# Substitutions in a minibinder against a HAD domain-containing protein

The target is a HAD domain-containing protein from Burkholderiaceae, possibly a single domain of it, and the binder is a 77-residue miniprotein.

Target sequence: MTELTTRPRLSPSGAPTIYLSFGGVMNVGHGVLDKLGDITLDTNRRLLEYAPYLVDALTPYPQVQIIVTTSWLHSLGAGRTIALLPDELRRRVVGTTLGTPPRLGEIKDGTAKTMSVIRHAVKYGLTRWLALDDEAWGVPSDFEQHFLHTESETALGAPEARKHLREWLEATHGSFDG

Starting design: DGKKPFRSSLFVDLFQAITHIKSEYKEKRKKGDKSSAKKLKKEQEEKFKEIRDFIEEQYKKGKLTEEDKKELEKLFE

Structure prediction before any mutation:
Amino acid sequence: MTELTTRPRLSPSGAPTIYLSFGGVMNVGHGVLDKLGDITLDTNRRLLEYAPYLVDALTPYPQVQIIVTTSWLHSLGAGRTIALLPDELRRRVVGTTLGTPPRLGEIKDGTAKTMSVIRHAVKYGLTRWLALDDEAWGVPSDFEQHFLHTESETALGAPEARKHLREWLEATHGSFDG
Amino acid sequence: DGKKPFRSSLFVDLFQAITHIKSEYKEKRKKGDKSSAKKLKKEQEEKFKEIRDFIEEQYKKGKLTEEDKKELEKLFE
């Protein structure tokens, strides 16, 4: 379902949302196509090594939707990129940031990834969202709570990144009657 | 050998920026009258020139491959 479109088809604006990059978040290394068309990483690390950590974190929260932001969308297309995700994550995908392209000024100053996410969130009225990215630079102060900046070499393997993610999820789903 | 690295973030960002401008101005020309068509084409070409200059600069700095540059340049057609 979600691999069929390059334009976002979003859930209602109230849904909690993860903006998900792959490189430096789900695995360590840059993607490489081998001559058989198979995907490997230039680090020889396992593809999507840390996807299980995201699956585990999201399991208690069935409402959380995913918007894919990775540059892999252009090397593989949206369908193949989304299909790489395990089922537990793939069924949460409701779109990509392909529809909120960067502006030249943002490309020149290195903020393109950050601003593409912010414009997507504003365009679709999303208020509860967190972006997972290792290269989202230049985050405006008003949006710092919306970005989880991973370290490229540890990705979601870092305990502090997983702690940040869990804290955001708990805060976003706050206790009622609890 | 025979391995092909995924496109850099710079290539991807530029590709998206160019294709968006093309789509944006195509829509503007459909909604505008004939008298505005030349103005819109001129505006689009000015934006394209700025991007082409940036692509050349980044290529000279080694930030874009020759293949990437050629592919991006095809988008301006």

Nothing here is measured: the structures and the effects on binding are a computer model's estimates, plausible but untested.

The starting design meets the target with an N-terminal loop and two helices. In the loop, the backbones of K4, F6 and R7 hydrogen-bond to target L33, G31 and S75, respectively. On helix 1, V12, F15 and Q16 gather around target H74, D13 and L14 meet target I107, and H20 reaches target P101. Helix 2 lays E50, I51 and F54 against target L104. Each variant is made from and compared with the parent, the best design so far.

1. K4F and E50A are made together. Binder K4 shares a backbone hydrogen bond with target L33, while E50 rests on target L104 and forms a salt bridge with target K108. The pair is predicted to be harmless but no improvement, so the parent stays. F4 keeps the backbone bond and adds packing against target L33 and K35, and new hydrogen bonds join binder G2 to target K35 and binder S9 to target E135. A50 loses the salt bridge and only grazes L104. Gains and losses may cancel, or both may be small.

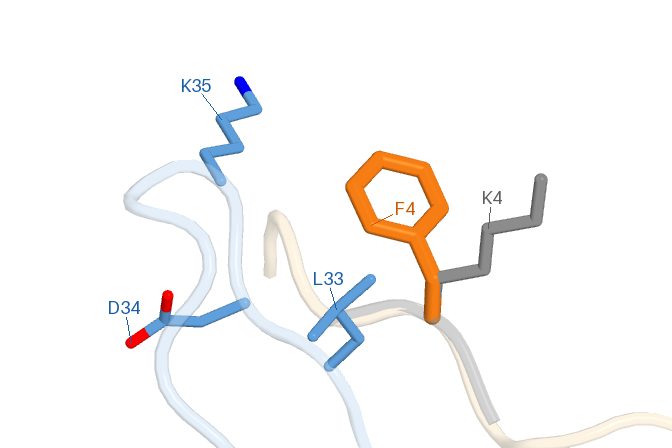
K4F beside target L33, D34 and K35, with the old side chain in gray, the new one in orange and target residues in blue. These views use one predicted model apiece and draw its polar contacts as dashes; a bond that most other predictions lack is treated as absent in the text.

2. This variant combines F6I with F54Y. Binder F6 nestles among target G31, V32, L33, I39, W72, S75 and L76, and F54 covers target L104, I107 and K108. The combination is predicted to be harmful and is dropped. I6 reaches only G31, L33 and S75, Y54 leaves I107, and binder R7 loses its bond to S75. Isoleucine probably underfills a largely hydrophobic pocket, although the two substitutions cannot be judged separately here.

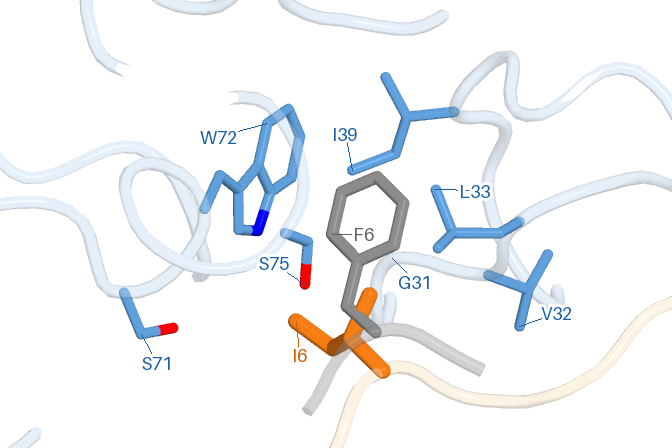
F6I among target G31, V32, L33, I39, S71, W72 and S75.

3. F6T alone puts a small polar side chain in place of the ring in that pocket. It is predicted to be harmful, and F6 stays. T6 keeps the backbone bond to target G31 and adds a second hydrogen bond there, but loses target V32, W72 and L76. The extra bond apparently cannot repay the lost nonpolar packing.

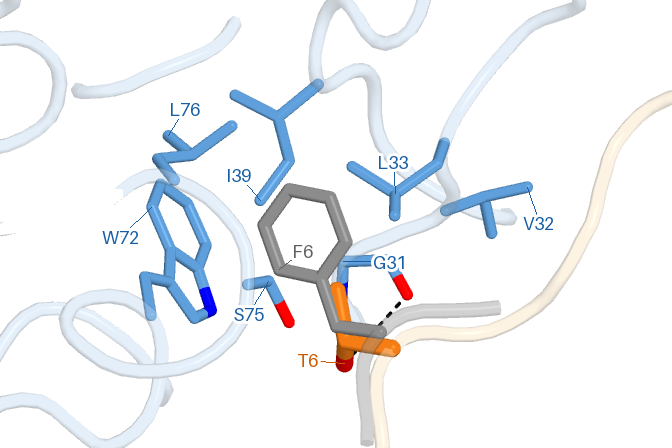
F6T with target G31, V32, L33, I39, W72, S75 and L76.

4. H20V changes the helix 1 residue lying against target P101. The prediction is that it is harmless, with no gain to carry forward. V20 still touches P101, which suggests that this contact does not depend on histidine's ring or polarity.

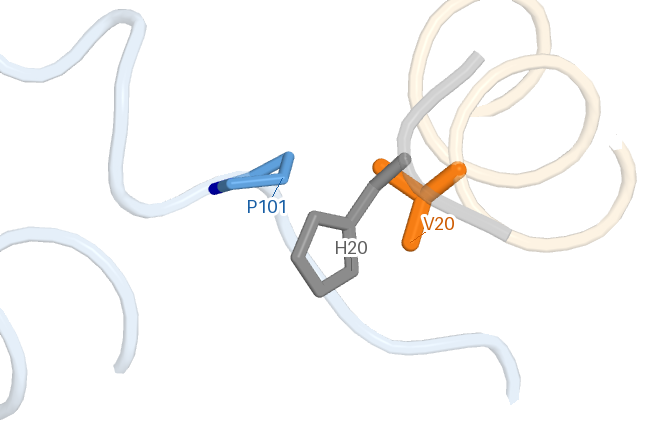
H20V next to target P101.

5. L10I and L14E alter two binder leucines near target I107, which L10 only brushes and L14 presses against. Together they are predicted to be very harmful, and both are discarded. The binder can no longer be placed reliably, so there are no new contacts to read. Burying glutamate's charge against a nonpolar side chain is a likely cause, though L10I may contribute.

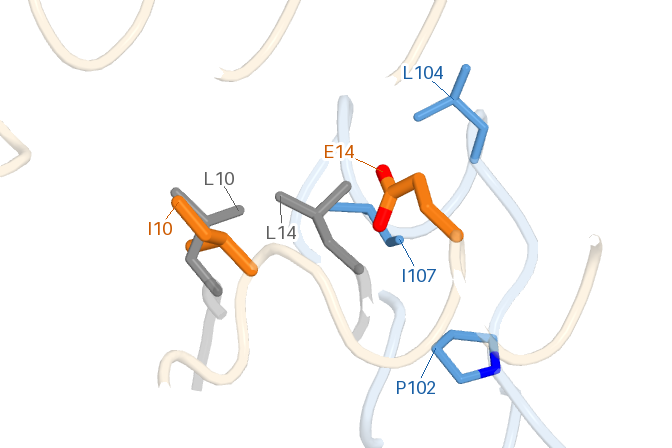
L14E and L10I, with the variant laid onto the parent's pose, near target P102, L104 and I107.

6. L14K by itself brings a positive charge to the same contact with target I107. This is predicted to be very harmful, so L14 remains. Again no dependable binding arrangement emerges. Charged groups are costly to strip of water, and this hydrophobic patch probably offers nothing in return.

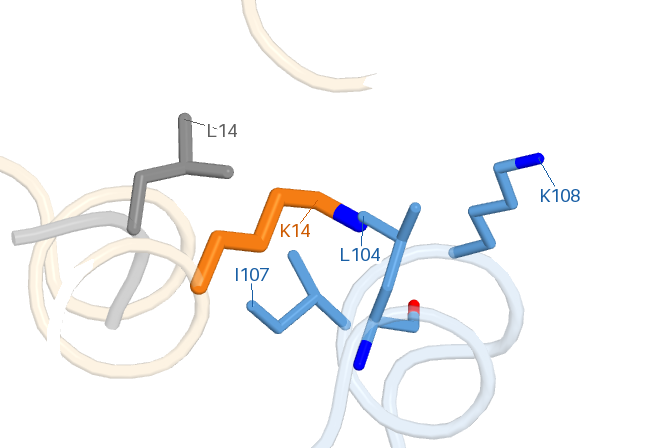
L14K, with the variant laid onto the parent's pose, near target L104, I107 and K108.

7. D13Y is paired with F54Y. Binder D13 lies against target P102 and I107, and F54 against target L104, I107 and K108. The pair is predicted to be helpful, and this variant becomes the parent. Y13 keeps both of aspartate's contacts and extends to target A112 and K113, binder S9 gains a hydrogen bond to target E135, and Y54 again gives up I107. Replacing a charge beside nonpolar residues with a broad ring is a plausible explanation, but neither substitution is tested alone, so the credit belongs to the pair.

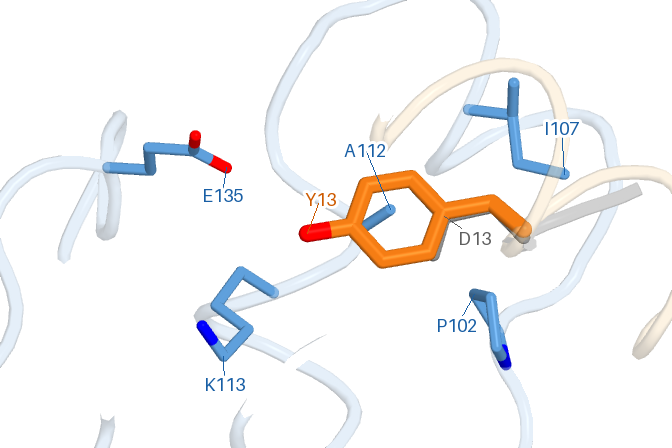
D13Y with target P102, I107, A112, K113 and E135.

8. F6K and E50L replace the ring in the pocket by target W72 and the glutamate that contacts target L104 and K108. The variant is predicted to be very harmful and is set aside. The binder sits differently: K6 has no stable partner, and L50 lands on target G14 and R128. Lysine probably suits the nonpolar pocket poorly, though the change at position 50 may also play a part.

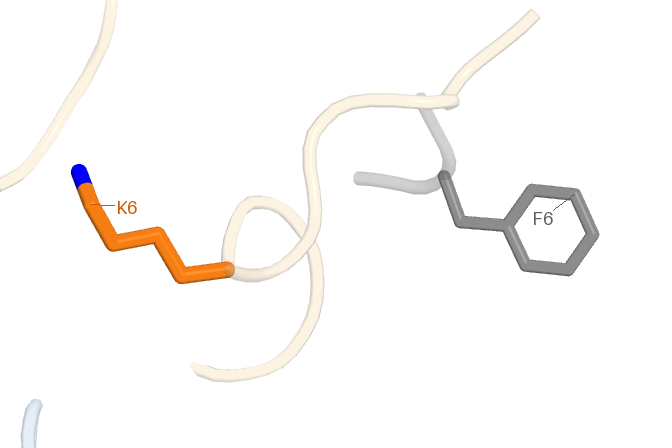
F6K, with the parent laid onto the new pose and no target residue near enough to draw.

9. K47E reverses the charge of a helix 2 residue that has no lasting contact with the target. The reversal is predicted to be harmless, and the parent is unchanged. E47 does not engage the target either, which likely explains the indifference.

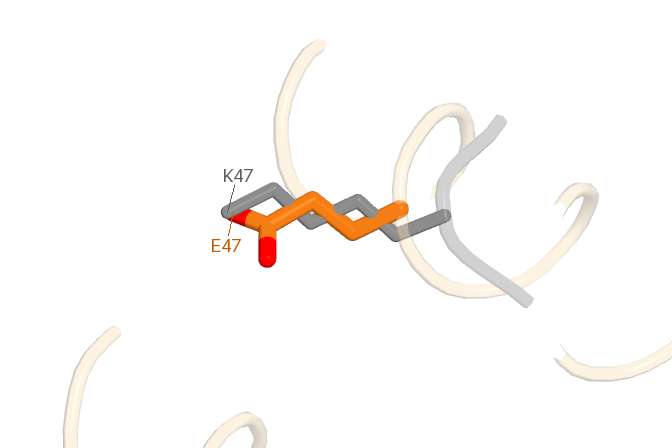
K47E, with no target residue close enough to be drawn.

10. D1N removes the side-chain charge from the binder's first residue, which only skims target K35. Predicted to be harmless but of no benefit, it is not kept. N1 makes the same glancing contact, so any attraction between the aspartate and K35 seems to count for little.

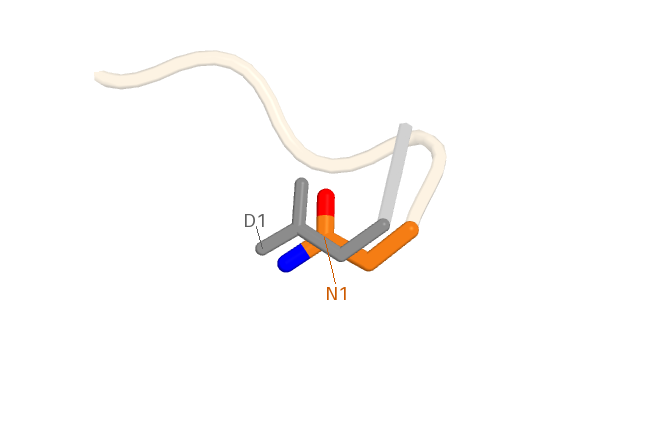
D1N, with no target residue within drawing range.

11. F6N comes with F15M. Binder F6 fills the pocket between target L33 and W72, and F15 leans on target H74. These substitutions are predicted to be very harmful together, and neither is retained. M15 still meets H74, and binder Q16 gains packing and a hydrogen bond there, but N6 holds on to nothing. Binder K3, K4 and S9 lose their contacts with target V32, L33 and E135, respectively. The pattern suggests that the loop comes loose without the ring.

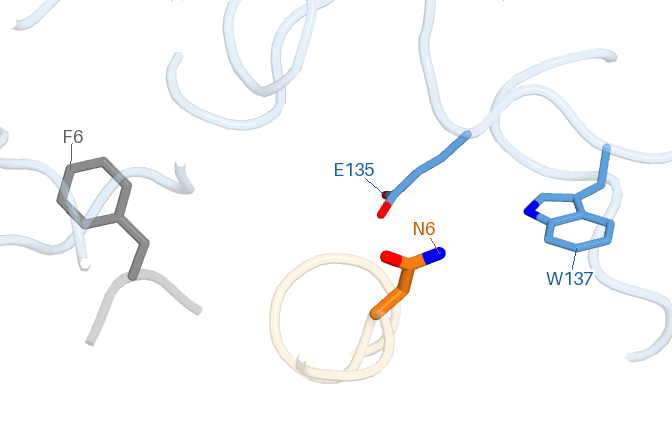
F6N, with the parent laid onto the new pose, near target E135 and W137.

12. F6N is now made alone, taking the ring from its pocket while leaving F15 in place. It too is predicted to be very harmful, and the parent stands. N6 makes only a hydrogen bond to the backbone of target G31. Binder K3 and K4 again let go, and binder F11 loses a contact with target H74. F6N is therefore enough for a large predicted loss, probably because the buried ring steadies the neighboring loop.

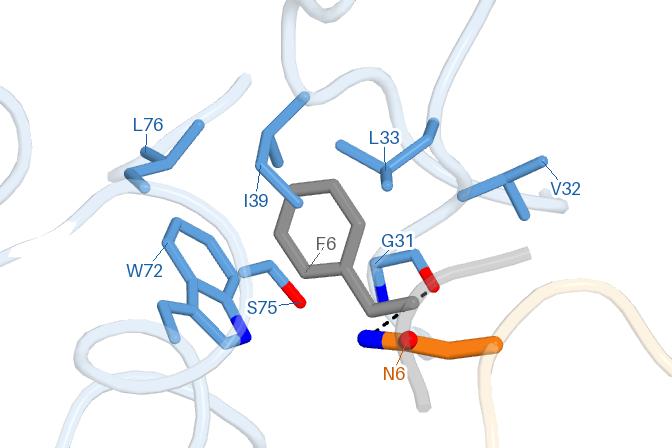
F6N among target G31, V32, L33, I39, W72, S75 and L76.

13. F6Q offers a longer amide to the pocket where F6 touches target I39, W72 and L76. The substitution is predicted to be very harmful and goes no further. Q6 finds no consistent contact, so extra length does not seem to make a polar side chain acceptable here.

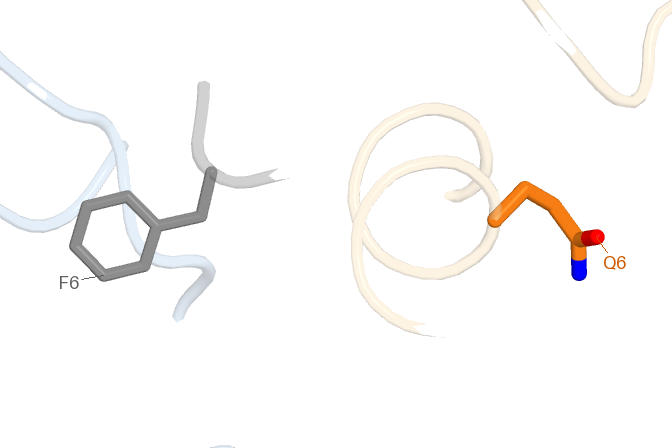
F6Q, with the parent laid onto the new pose and no target residue close enough to show.

14. L14Y swaps the leucine on target I107 for an aromatic residue. The swap is predicted to be very harmful, so leucine stays. Y14 still contacts I107, while at target H74 binder F11 drops away and binder Q16 gains packing and a hydrogen bond. These contacts do not explain so large a loss, though tyrosine's bulk or its hydroxyl may fit poorly and shift the helix.

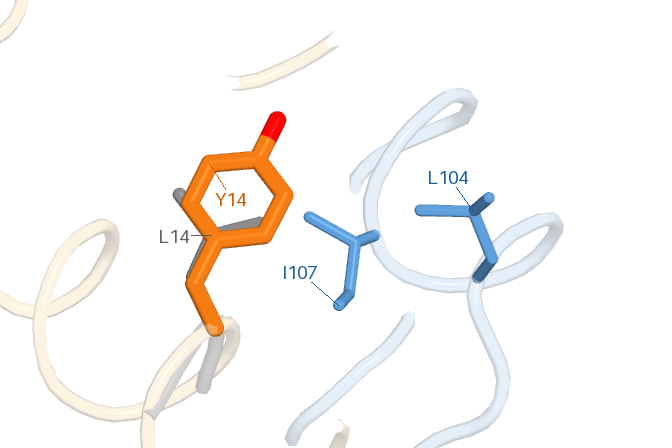
L14Y beside target L104 and I107.

15. I51H changes a helix 2 residue that rests on target L104. It is predicted to be helpful, and it joins D13Y and F54Y in a new parent. H51 rests on the same leucine, and the one added interaction lies elsewhere, a hydrogen bond from binder Y13 to target E135. The local contacts do not account for the gain, which may come from a subtle change in how the binder is seated.

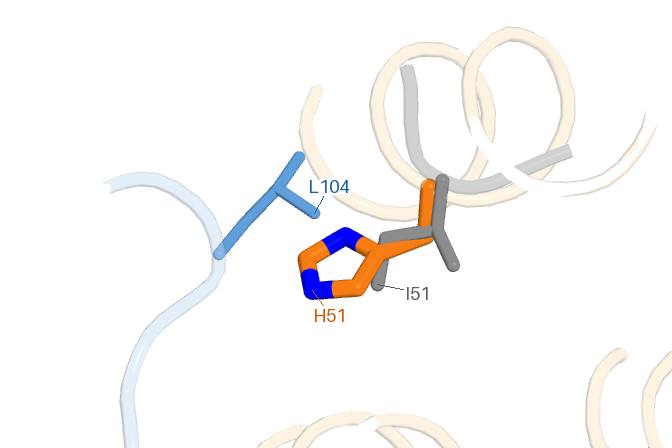
I51H against target L104.

16. F6W and Q16I are introduced together. In this parent, F6 occupies its pocket and also contacts target H30, while Q16 lightly touches target L98, P101 and P102. The pair is predicted to be very harmful and is not carried forward. I16 settles against target H74, P101 and P102, but W6 retains only H30. Binder K3, F11 and V12 lose target D34, H74 and S71, respectively. Tryptophan may be too large for the pocket, although an effect of Q16I cannot be excluded.

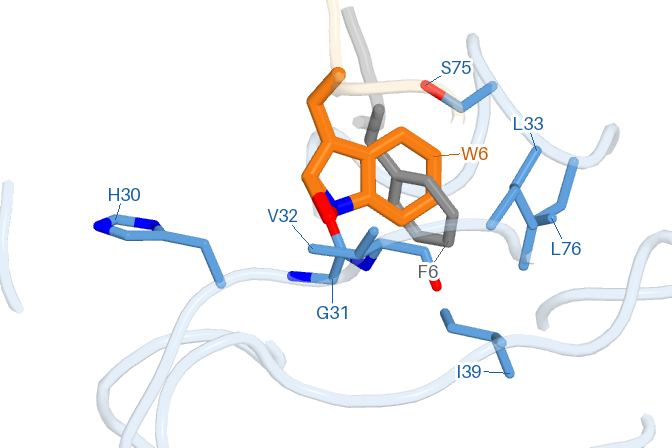
F6W with target H30, G31, V32, L33, I39, S75 and L76.

17. K3R exchanges one positive side chain for another where the binder's loop passes target V32 and D34. The exchange is predicted to be harmless, and the parent keeps K3. R3 touches the same two residues, as might be expected from a side chain of similar reach and charge.

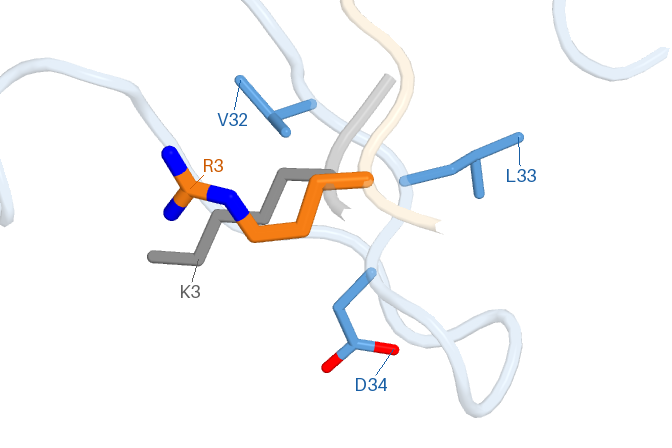
K3R alongside target V32, L33 and D34.

18. L14M places a flexible, nonpolar side chain where leucine meets target I107. It is predicted to be harmless, without displacing the parent. M14 touches both target L104 and I107, while binder Y13 loses its hydrogen bond to target E135. Methionine is probably tolerated because, unlike lysine, glutamate or tyrosine, it resembles leucine in both size and hydrophobicity. The result also cautions against giving that hydrogen bond much weight.

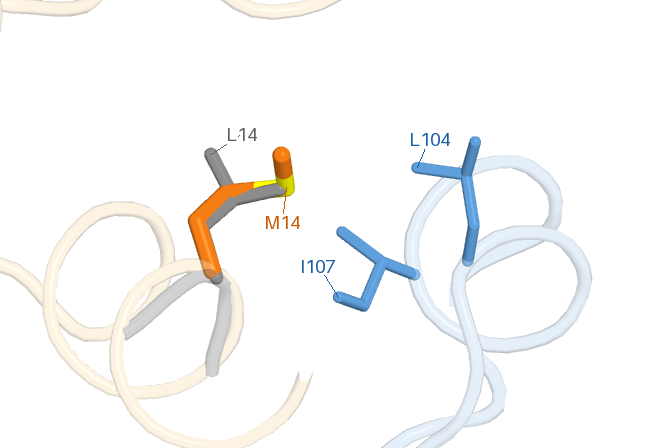
L14M near target L104 and I107.

The best design overall is variant 15, which carries D13Y, I51H and F54Y. It is predicted to be far better than the starting design, and its interface is modelled with confidence.

Final design: DGKKPFRSSLFVYLFQAITHIKSEYKEKRKKGDKSSAKKLKKEQEEKFKEHRDYIEEQYKKGKLTEEDKKELEKLFE

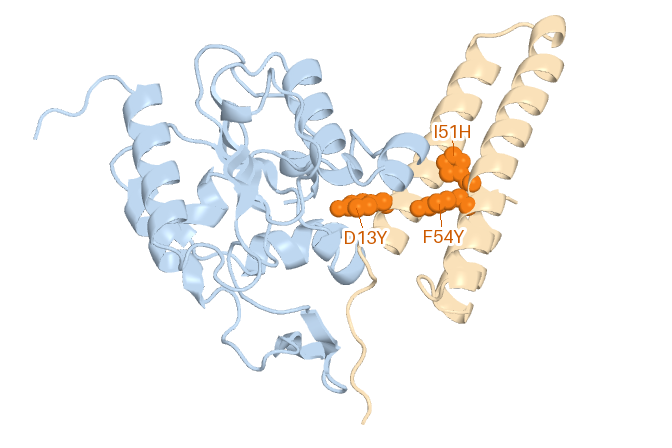
The whole final complex, with the target in pale blue, the binder in pale orange and the side chains changed by D13Y, I51H and F54Y as orange spheres.

The predictions favor a binder that keeps two hydrophobic anchors. One is phenylalanine at position 6, in the pocket lined by target L33, I39, W72 and L76, with the surrounding loop bonded through its backbone to target G31, L33 and S75. Polar replacements are predicted to weaken binding, and isoleucine, lysine and tryptophan also fare badly, though each appears only alongside a second substitution. The other anchor is a medium-sized nonpolar residue at position 14, leucine or methionine, against target I107. Charge and tyrosine are best avoided there.

Around these anchors, the predictions favor tyrosines at binder positions 13 and 54, taken as a pair, with the first spanning target P102, I107, A112 and K113 and the second lying on target L104 and K108. They also favor histidine at position 51, against target L104. Binder positions 1, 3, 20 and 47 accept the substitutions tried with little predicted effect, as do 4 and 50 when K4F and E50A are made together. An added hydrogen bond does not appear to compensate for disturbing either anchor.